A glutamate projects from the start of a short helix on SufC, the probable ATP-dependent transporter targeted here, beside a surface of helices and loops rich in nonpolar side chains. The binding effects described below come from computed structures, and neither the structures nor the effects have been measured.

The target sequence is: MLSIKDLHVSVEDKAILRGLSLDVHPGEVHAIMGPNGSGKSTLSATLAGREDYEVTGGTVEFKGKDLLALSPEDRAGEGIFMAFQYPVEIPGVSNQFFLQTALNAVRSYRGQETLDRFDFQDLMEEKIALLKMPEDLLTRSVNVGFSGGEKKRNDILQMAVLEPELCILDESDSGLDIDALKVVADGVNSLRDGKRSFIIVTHYQRILDYIKPDYVHVLYQGRIVKSGDFTLVKQLEEQGYGWLTEQQ

The starting design, a 90-residue minibinder, is: DEDEDEDEDEDEDRAEKASKLEKKLSKHFDYQTILAMLYLKRLVKKIFEGDEDSDELDKLLDDFEDNDEDDLEKLLEVAFKLEEKIDEER

Predicted structure:
Amino acid sequence: MLSIKDLHVSVEDKAILRGLSLDVHPGEVHAIMGPNGSGKSTLSATLAGREDYEVTGGTVEFKGKDLLALSPEDRAGEGIFMAFQYPVEIPGVSNQFFLQTALNAVRSYRGQETLDRFDFQDLMEEKIALLKMPEDLLTRSVNVGFSGGEKKRNDILQMAVLEPELCILDESDSGLDIDALKVVADGVNSLRDGKRSFIIVTHYQRILDYIKPDYVHVLYQGRIVKSGDFTLVKQLEEQGYGWLTEQQ
Amino acid sequence: DEDEDEDEDEDEDRAEKASKLEKKLSKHFDYQTILAMLYLKRLVKKIFEGDEDSDELDKLLDDFEDNDEDDLEKLLEVAFKLEEKIDEER
Repeated sequence: MLSIKDLHVSVEDKAILRGLSLDVHPGEVHAIMGPNGSGKSTLSATLAGREDYEVTGGTVEFKGKDLLALSPEDRAGEGIFMAFQYPVEIPGVSNQFFLQTALNAVRSYRGQETLDRFDFQDLMEEKIALLKMPEDLLTRSVNVGFSGGEKKRNDILQMAVLEPELCILDESDSGLDIDALKVVADGVNSLRDGKRSFIIVTHYQRILDYIKPDYVHVLYQGRIVKSGDFTLVKQLEEQGYGWLTEQQ
Repeated sequence: DEDEDEDEDEDEDRAEKASKLEKKLSKHFDYQTILAMLYLKRLVKKIFEGDEDSDELDKLLDDFEDNDEDDLEKLLEVAFKLEEKIDEER
């Protein structure tokens, strides 16, 4: 599904990713961990297609296509969902209308039949029931007046509705809010279907106790320096990142 | 040259205004903005094909240009309200 080979990325002429390689297959859940400044958010921003993140080397393929040649919106059309830190408010737009418009743009990009109002409402009711979301989310303006927990729930609802193939969740600042952590974990676990893949970027080990990723990768100074399973999470919890400097 | 009628000039003006909105949105990289960009690409195509020649669409584009808005929340509101007007005519 996703193949990253020897990726080099600079931001404002400063090298941040310095030869990152990662393969994600259909249905896999990958966690990217590392200390602040290791390049975790640079990876997610580069995959999103942010222009100020200059790729200076390597390749990125998604579903056999050169991802780096696609605009951010075309990446969304191809099936990449992204959840980053600060959800935007859209005061004049109901959540239902926003999601219907967005889903139909994605489906149209893929050559799929768009949903009319009734078929979309049926889909929304299904997802709200699956995720145990408040029904009044449909009629409220996008994120307006939402608490942090409600904004996180809305991100997860968007993920469930938009039929993504790869979900990139940047949770690097989702610290110790237990309710937000459970919302994200429940959402990932509910949508985990053996076909949909996830990349979870996190500084905090606790979310991974709930999700239990297939692979864990340690990012340090712009490179993946260690990969493993859940036992690596326990090592990081006990030792922190100090052992990385000793292995230089 | 014989293809340069008033309707074609108006479609190019609308496409420029939509492209200006797209350019302002492209400075932002939250997922709502990215989805708005995907929708706007389809809107520009519809404008060049002459399928969406609504006075309400022109008013929304003019309001955006007159305000010279840089507020992301307002830019997103404009982008999604253009779709709402098109759906109402179905």

That glutamate is the target's Glu73. The binder's second helix lies across it and reaches the target helix running from Phe97 to Tyr109, while its fourth helix covers the target loop from Val88 to Val93. The binder has a Glu73 of its own, in that fourth helix. Swaps are always made in the binder, and each candidate is compared with the running best, initially the starting design.

If the binder takes on Ile34 to Gly and Met37 to Asn, its engagement with the target will likely be impaired. Both original side chains, in the second helix, rest against the target's Glu73, and Ile34 also meets Pro72. The candidate has no reliable pose, but lost packing and glycine's tendency to loosen helices are plausible causes.

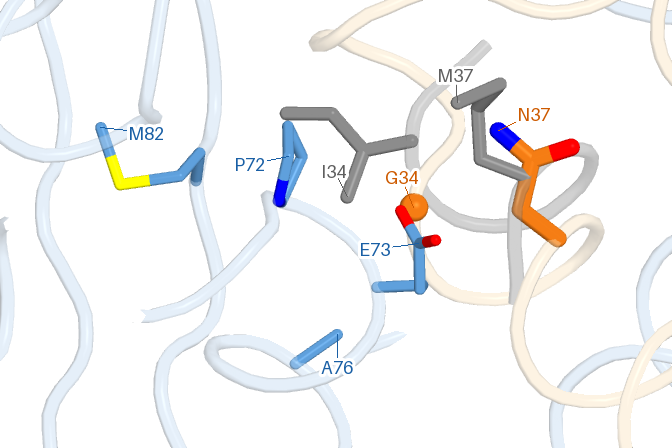
Ile34 to Gly and Met37 to Asn near the target's Pro72 and Glu73, with old side chains gray, new ones orange and target residues blue. Dashes in these pictures mark polar contacts in a single prediction; only those that persist from model to model count as bonds in the text.

Asp30 to His with Lys41 to Phe is a large predicted loss for binding. Asp30, in a loop, touches the target's Val88, while Lys41 hydrogen-bonds to Ser71 and forms salt bridges with the target's Glu73 and Asp74. Phenylalanine can do neither, which may explain why no convincing pose emerges.

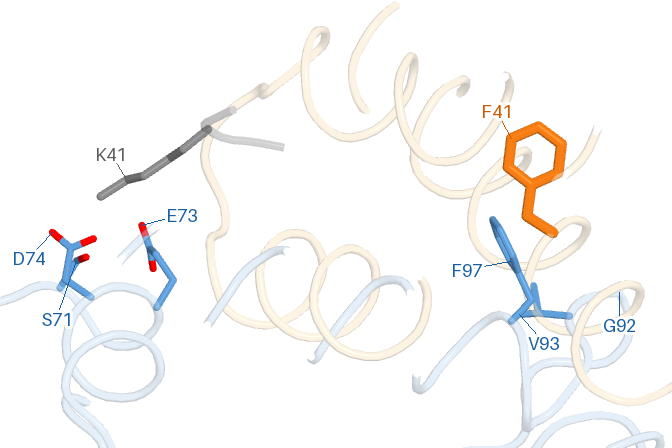
Lys41 to Phe, laid onto the earlier design's pose, by the target's Ser71, Glu73 and Asp74.

The computed verdict on Tyr39 to His and Glu83 to Met is essentially unchanged binding. Both positions keep their contact with the target's Thr101, although methionine gives up the one with Phe97. These positions appear to have some latitude, but neither swap is retained.

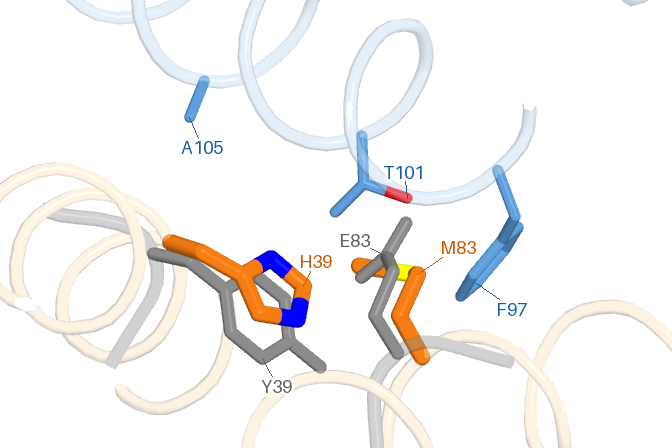
Tyr39 to His and Glu83 to Met beside the target's Phe97, Thr101 and Ala105.

With the running best as the baseline, Leu38 to Asp and Lys41 to Leu sharply lower predicted affinity. Leu38 sits among the target's Glu73, Ala105, Val106 and Tyr109. The candidate cannot be placed with confidence, probably because it puts a negative charge in a largely nonpolar niche while removing the neighboring salt bridges.

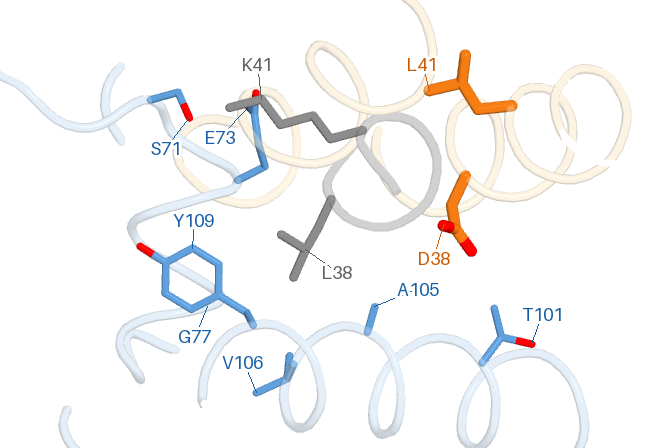
Leu38 to Asp and Lys41 to Leu, overlaid on the earlier pose, with the target's Glu73, Ala105, Val106 and Tyr109.

Given Ile34 to Glu, Met37 to Leu, Glu73 to Lys and Glu83 to Ser, the binder is expected to engage far more weakly. Its pose is unresolved. Lysine should relieve repulsion from the target's Glu89, but Glu34 would bring a like charge next to the target's Glu73, and serine may fall short of Phe97 and Thr101.

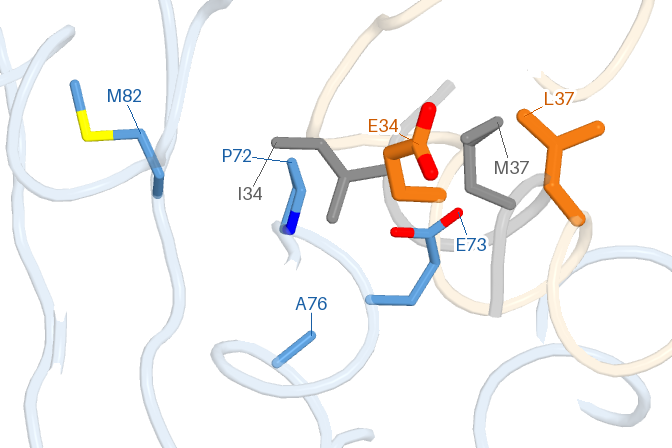
Ile34 to Glu and Met37 to Leu near the target's Pro72, Glu73 and Ala76.

Together, Tyr31 to Glu, Ile34 to Thr, Glu73 to Arg and Phe80 to Ser are a heavy loss for modelled binding. Tyr31 lies against the target's Phe81, Met82 and Leu162, and the binder's Phe80 against Ile90, Val93, Phe98 and Thr101. No dependable pose remains, plausibly because both helices surrender nonpolar surface at once.

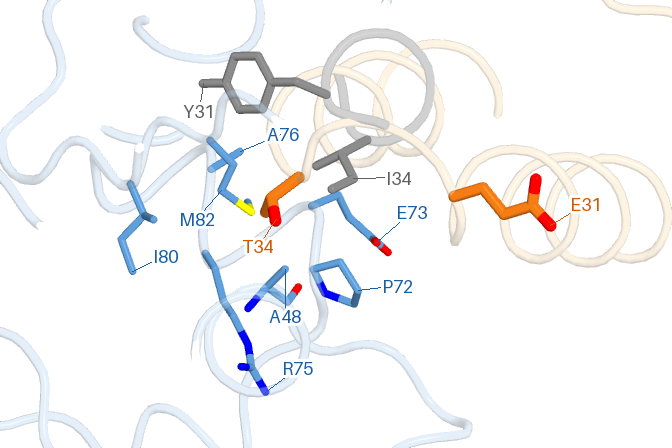
Tyr31 to Glu and Ile34 to Thr, superposed on the earlier pose, with the target's Pro72, Ile80 and Met82.

For Phe29 to Gln and Glu65 to Asp, the predicted verdict is improved binding. Phe29, in the loop before the second helix, leans on the target's Gly49, Arg50 and Pro72. Glutamine keeps only Arg50 but hydrogen-bonds to it, and the binder's Ser26 gains a hydrogen bond to the target's Glu51. Position 65 makes no steady contact, so glutamine is the likelier contributor. Both swaps enter the running best.

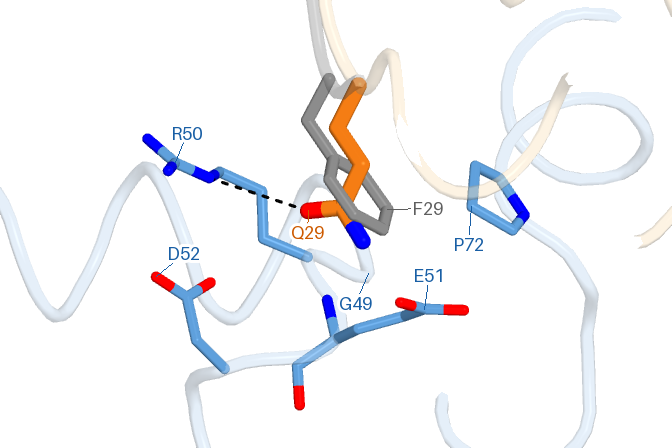
Phe29 to Gln beside the target's Gly49, Arg50, Glu51 and Pro72.

Against this new baseline, Glu22 to Ile, Asp30 to Ser, Lys81 to Arg and Glu83 to Gln raise predicted affinity. Ile22 removes a like charge near the target's Glu73, and Ser30 only grazes Tyr86 and Val88. Arg81 hydrogen-bonds to the backbone of the target's Gly92, and Gln83 settles on Phe97 and Thr101, whereas their predecessors in the running best make no steady contact. Shedding negative charge may suit this acidic site, though no swap can be credited alone. All four are carried forward.

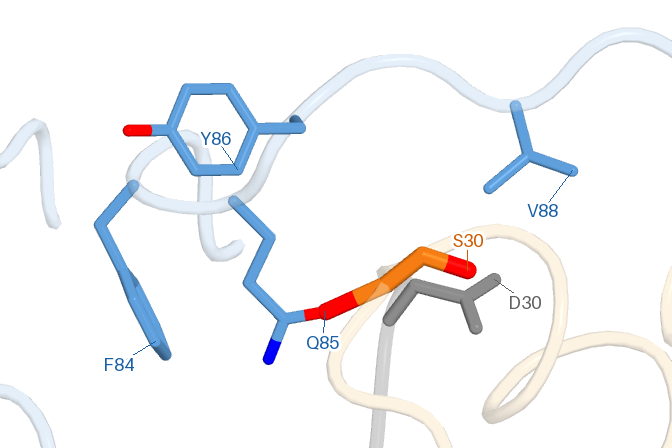
Asp30 to Ser near the target's Tyr86 and Val88.

If the binder takes on Glu77 to Phe and Gln83 to Phe, its engagement will likely be severely impaired. Glu77, in the fourth helix, contacts the target's Val93, whereas Phe77 merely brushes Pro91. Phe83 keeps Thr101 but loses Phe97, and the binder's Gln32 loses its hydrogen bond to the target's Gln158. The rigid rings may shift how the binder sits.

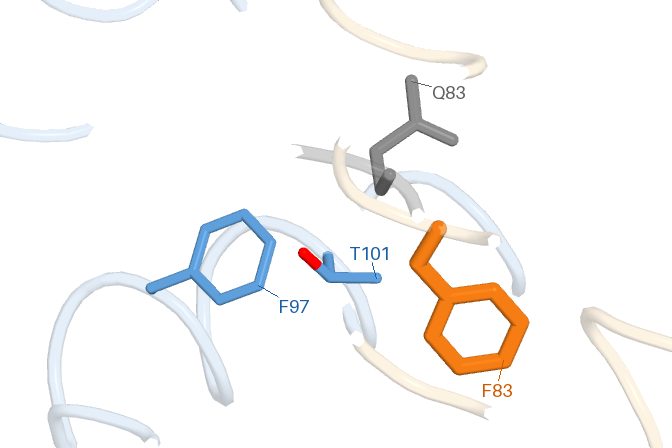
Gln83 to Phe with the target's Phe97 and Thr101.

Gln32 to Thr with Glu77 to Lys is a predicted loss for binding. Threonine keeps the packing on the target's Ile90 and Phe98 and adds Val88, but seems too short to hydrogen-bond to Gln158. Lys77 leaves the target's Val93 and scarcely meets Ile90 and Pro91. Either change could be responsible.

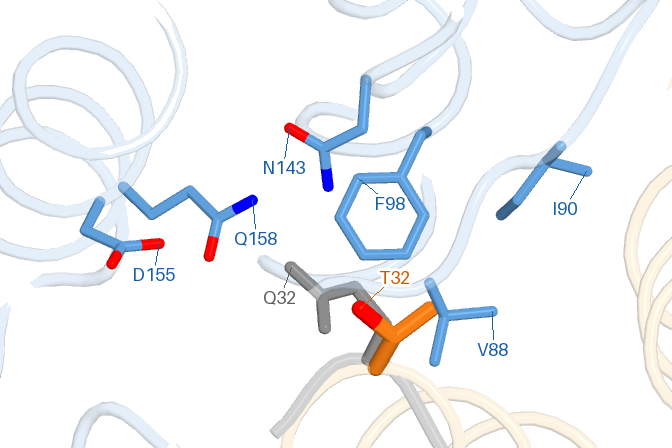
Gln32 to Thr among the target's Val88, Ile90, Phe98 and Gln158.

The modelled verdict on Met37 to Lys, Leu38 to Phe, Tyr39 to Leu and Lys41 to Leu is greatly reduced binding. These swaps rebuild much of the second helix's contact face, and no trustworthy pose results. Phenylalanine may crowd the niche by the target's Val106, and a lysine at 37 does not rescue a design lacking the one at 41.

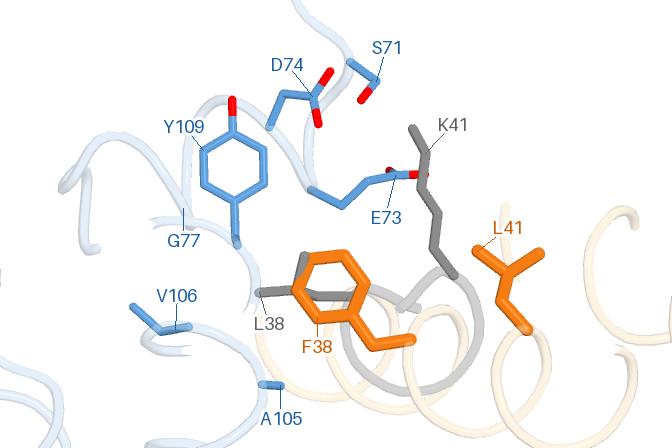
Leu38 to Phe and Lys41 to Leu near the target's Glu73, Asp74, Val106 and Tyr109.

Relative to the running best, Ser26 to Met, Leu35 to Ser, Gln83 to Asn and Glu84 to Thr lower predicted affinity steeply. Leu35 fills a hydrophobic patch formed by the target's Phe98, Ala102 and Leu162, which serine would leave largely vacant. The shorter residues at 83 and 84 may also miss the target's Phe97, though without a settled pose this remains inference.

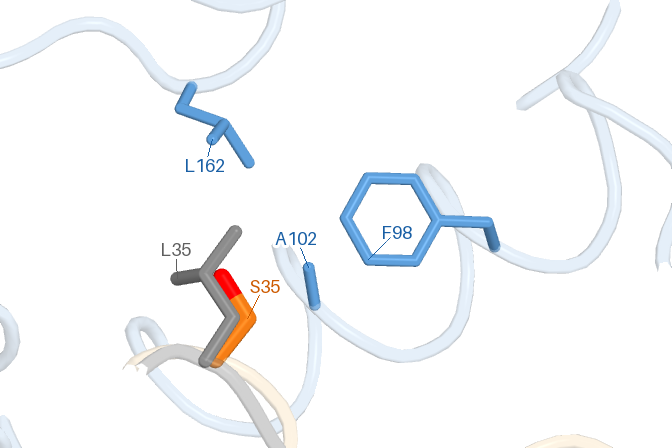
Leu35 to Ser facing the target's Phe98, Ala102 and Leu162.

With Tyr31 to Met and Glu73 to Gln, the binder's engagement will likely be enhanced. Methionine keeps the target's Met82 but gives up Phe81, Leu162 and a hydrogen bond to the Ile80 backbone, so its own contacts do not explain the gain. Gln73 still touches the target's Glu89 and Pro91, now without charge repulsion, and the binder's Gln32 adds a hydrogen bond to the backbone of the target's Val88. The pair joins the running best.

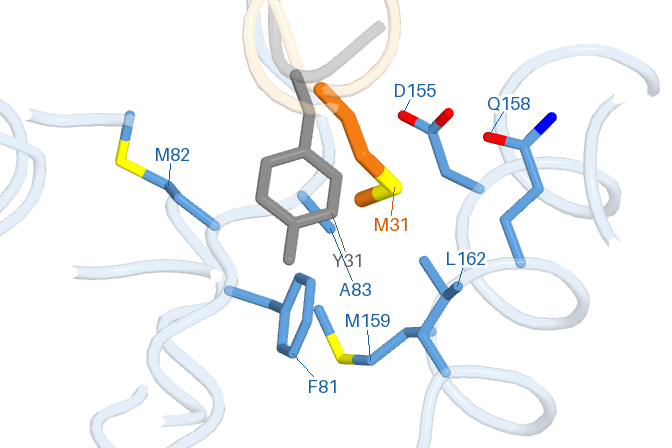
Tyr31 to Met beside the target's Phe81, Met82 and Leu162.

The combination of Leu35 to Phe, Met37 to Lys, Glu77 to Tyr and Arg81 to Gln is a computed loss for binding. Phe35 reaches the target's Ala76 and Val106 but leaves Phe98, and Lys37 forms a salt bridge with the target's Glu73. Meanwhile Tyr77 loses Pro91 and Val93, Gln81 drops the Gly92 hydrogen bond, and the binder's Phe80 slips off Ile90. The looser hold on this target loop may outweigh the new salt bridge.

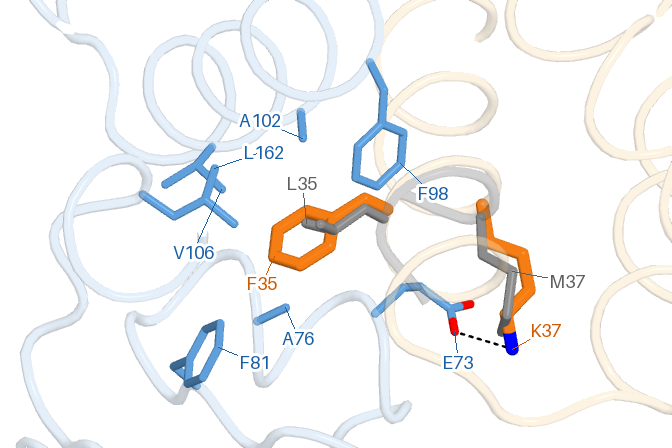
Leu35 to Phe and Met37 to Lys with the target's Glu73, Phe98, Ala102 and Leu162.

On Gln29 to Tyr and Met37 to Leu, the predicted verdict is much reduced binding. Tyrosine stays on the target's Arg50 and hydrogen-bonds to the Glu51 backbone, and leucine stays on the target's Glu73. Elsewhere the binder's Arg42 loses its hydrogen bonds to the target's Ser108, and Glu77 parts from Val93. These modest shifts do not readily account for so large a drop.

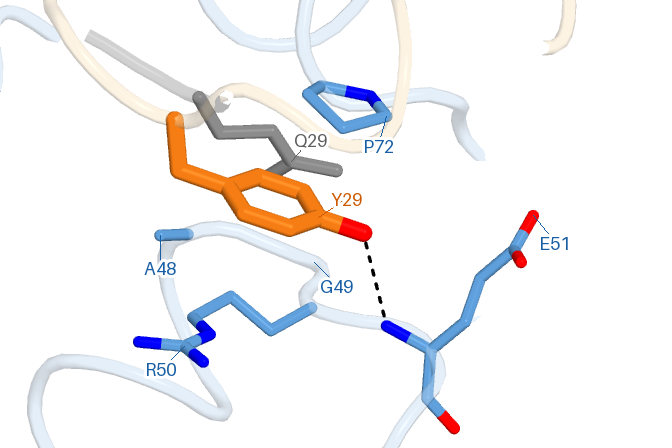
Gln29 to Tyr near the target's Arg50, Glu51 and Pro72.

Compared with the running best, Leu35 to Gln, Arg42 to Gln, Gln73 to Met and Arg81 to Leu greatly lower predicted affinity. The model finds no firm pose. Glutamine would put a polar group into the patch at the target's Phe98 and Leu162, and losing both arginines probably forfeits the hydrogen bonds to Ser108 and Gly92.

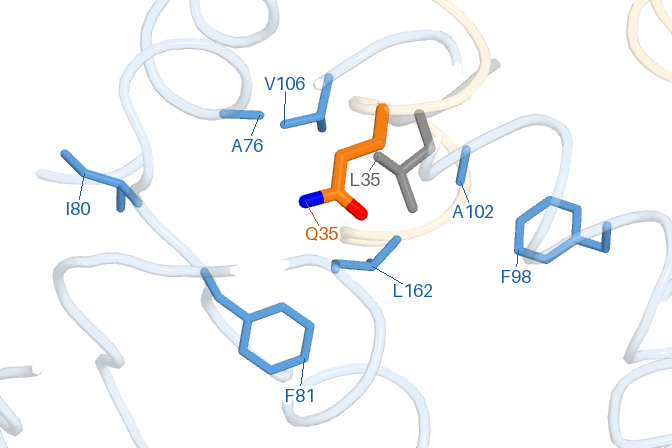
Leu35 to Gln by the target's Phe98, Ala102, Val106 and Leu162.

The overall best is therefore the candidate that adds Met31 and Gln73 to the previously retained Ile22, Gln29, Ser30, Asp65, Arg81 and Gln83. It is predicted to bind far better than the starting design, with a confidently modelled interface.

Its sequence is: DEDEDEDEDEDEDRAEKASKLIKKLSKHQSMQTILAMLYLKRLVKKIFEGDEDSDELDKLLDDFDDNDEDDLQKLLEVAFRLQEKIDEER

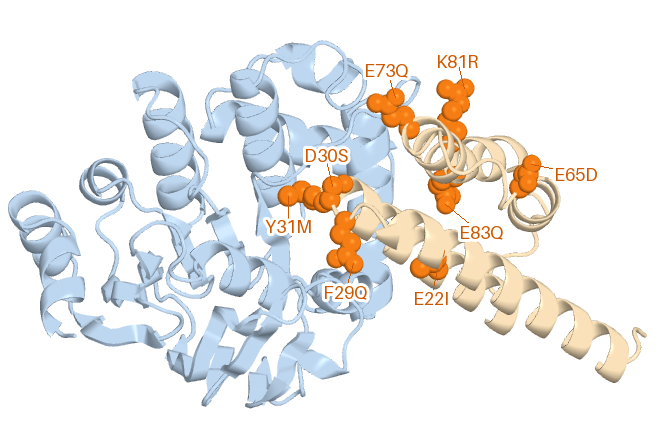
The whole final complex, with the target pale blue, the binder pale orange and side chains that differ from the start as orange spheres.

The predictions favor a binder whose interface rests on nonpolar residues: Ile34 and Met37 over the target's Pro72–Glu73 segment, Leu35 and Leu38 against the helix bearing Phe98 and Val106, and Phe80 between Ile90 and Phe98. Around them they favor polar side chains with reach, namely Lys41 for the target's Glu73 and Asp74, Gln32 for Gln158, Arg42 for Ser108 and Arg81 for the Gly92 backbone. Glutamine suits positions 29, 73 and 83, methionine serves at 31, and glutamate at 77 keeps contact with the target's Val93.

Because every candidate carries several swaps, these preferences are inferred from combinations. The predictions argue against acidic groups facing the target's Glu73 or Glu89, small or polar replacements at 34, 35 and 38, aromatic rings at 77, and any swap that removes the positive charge at 41.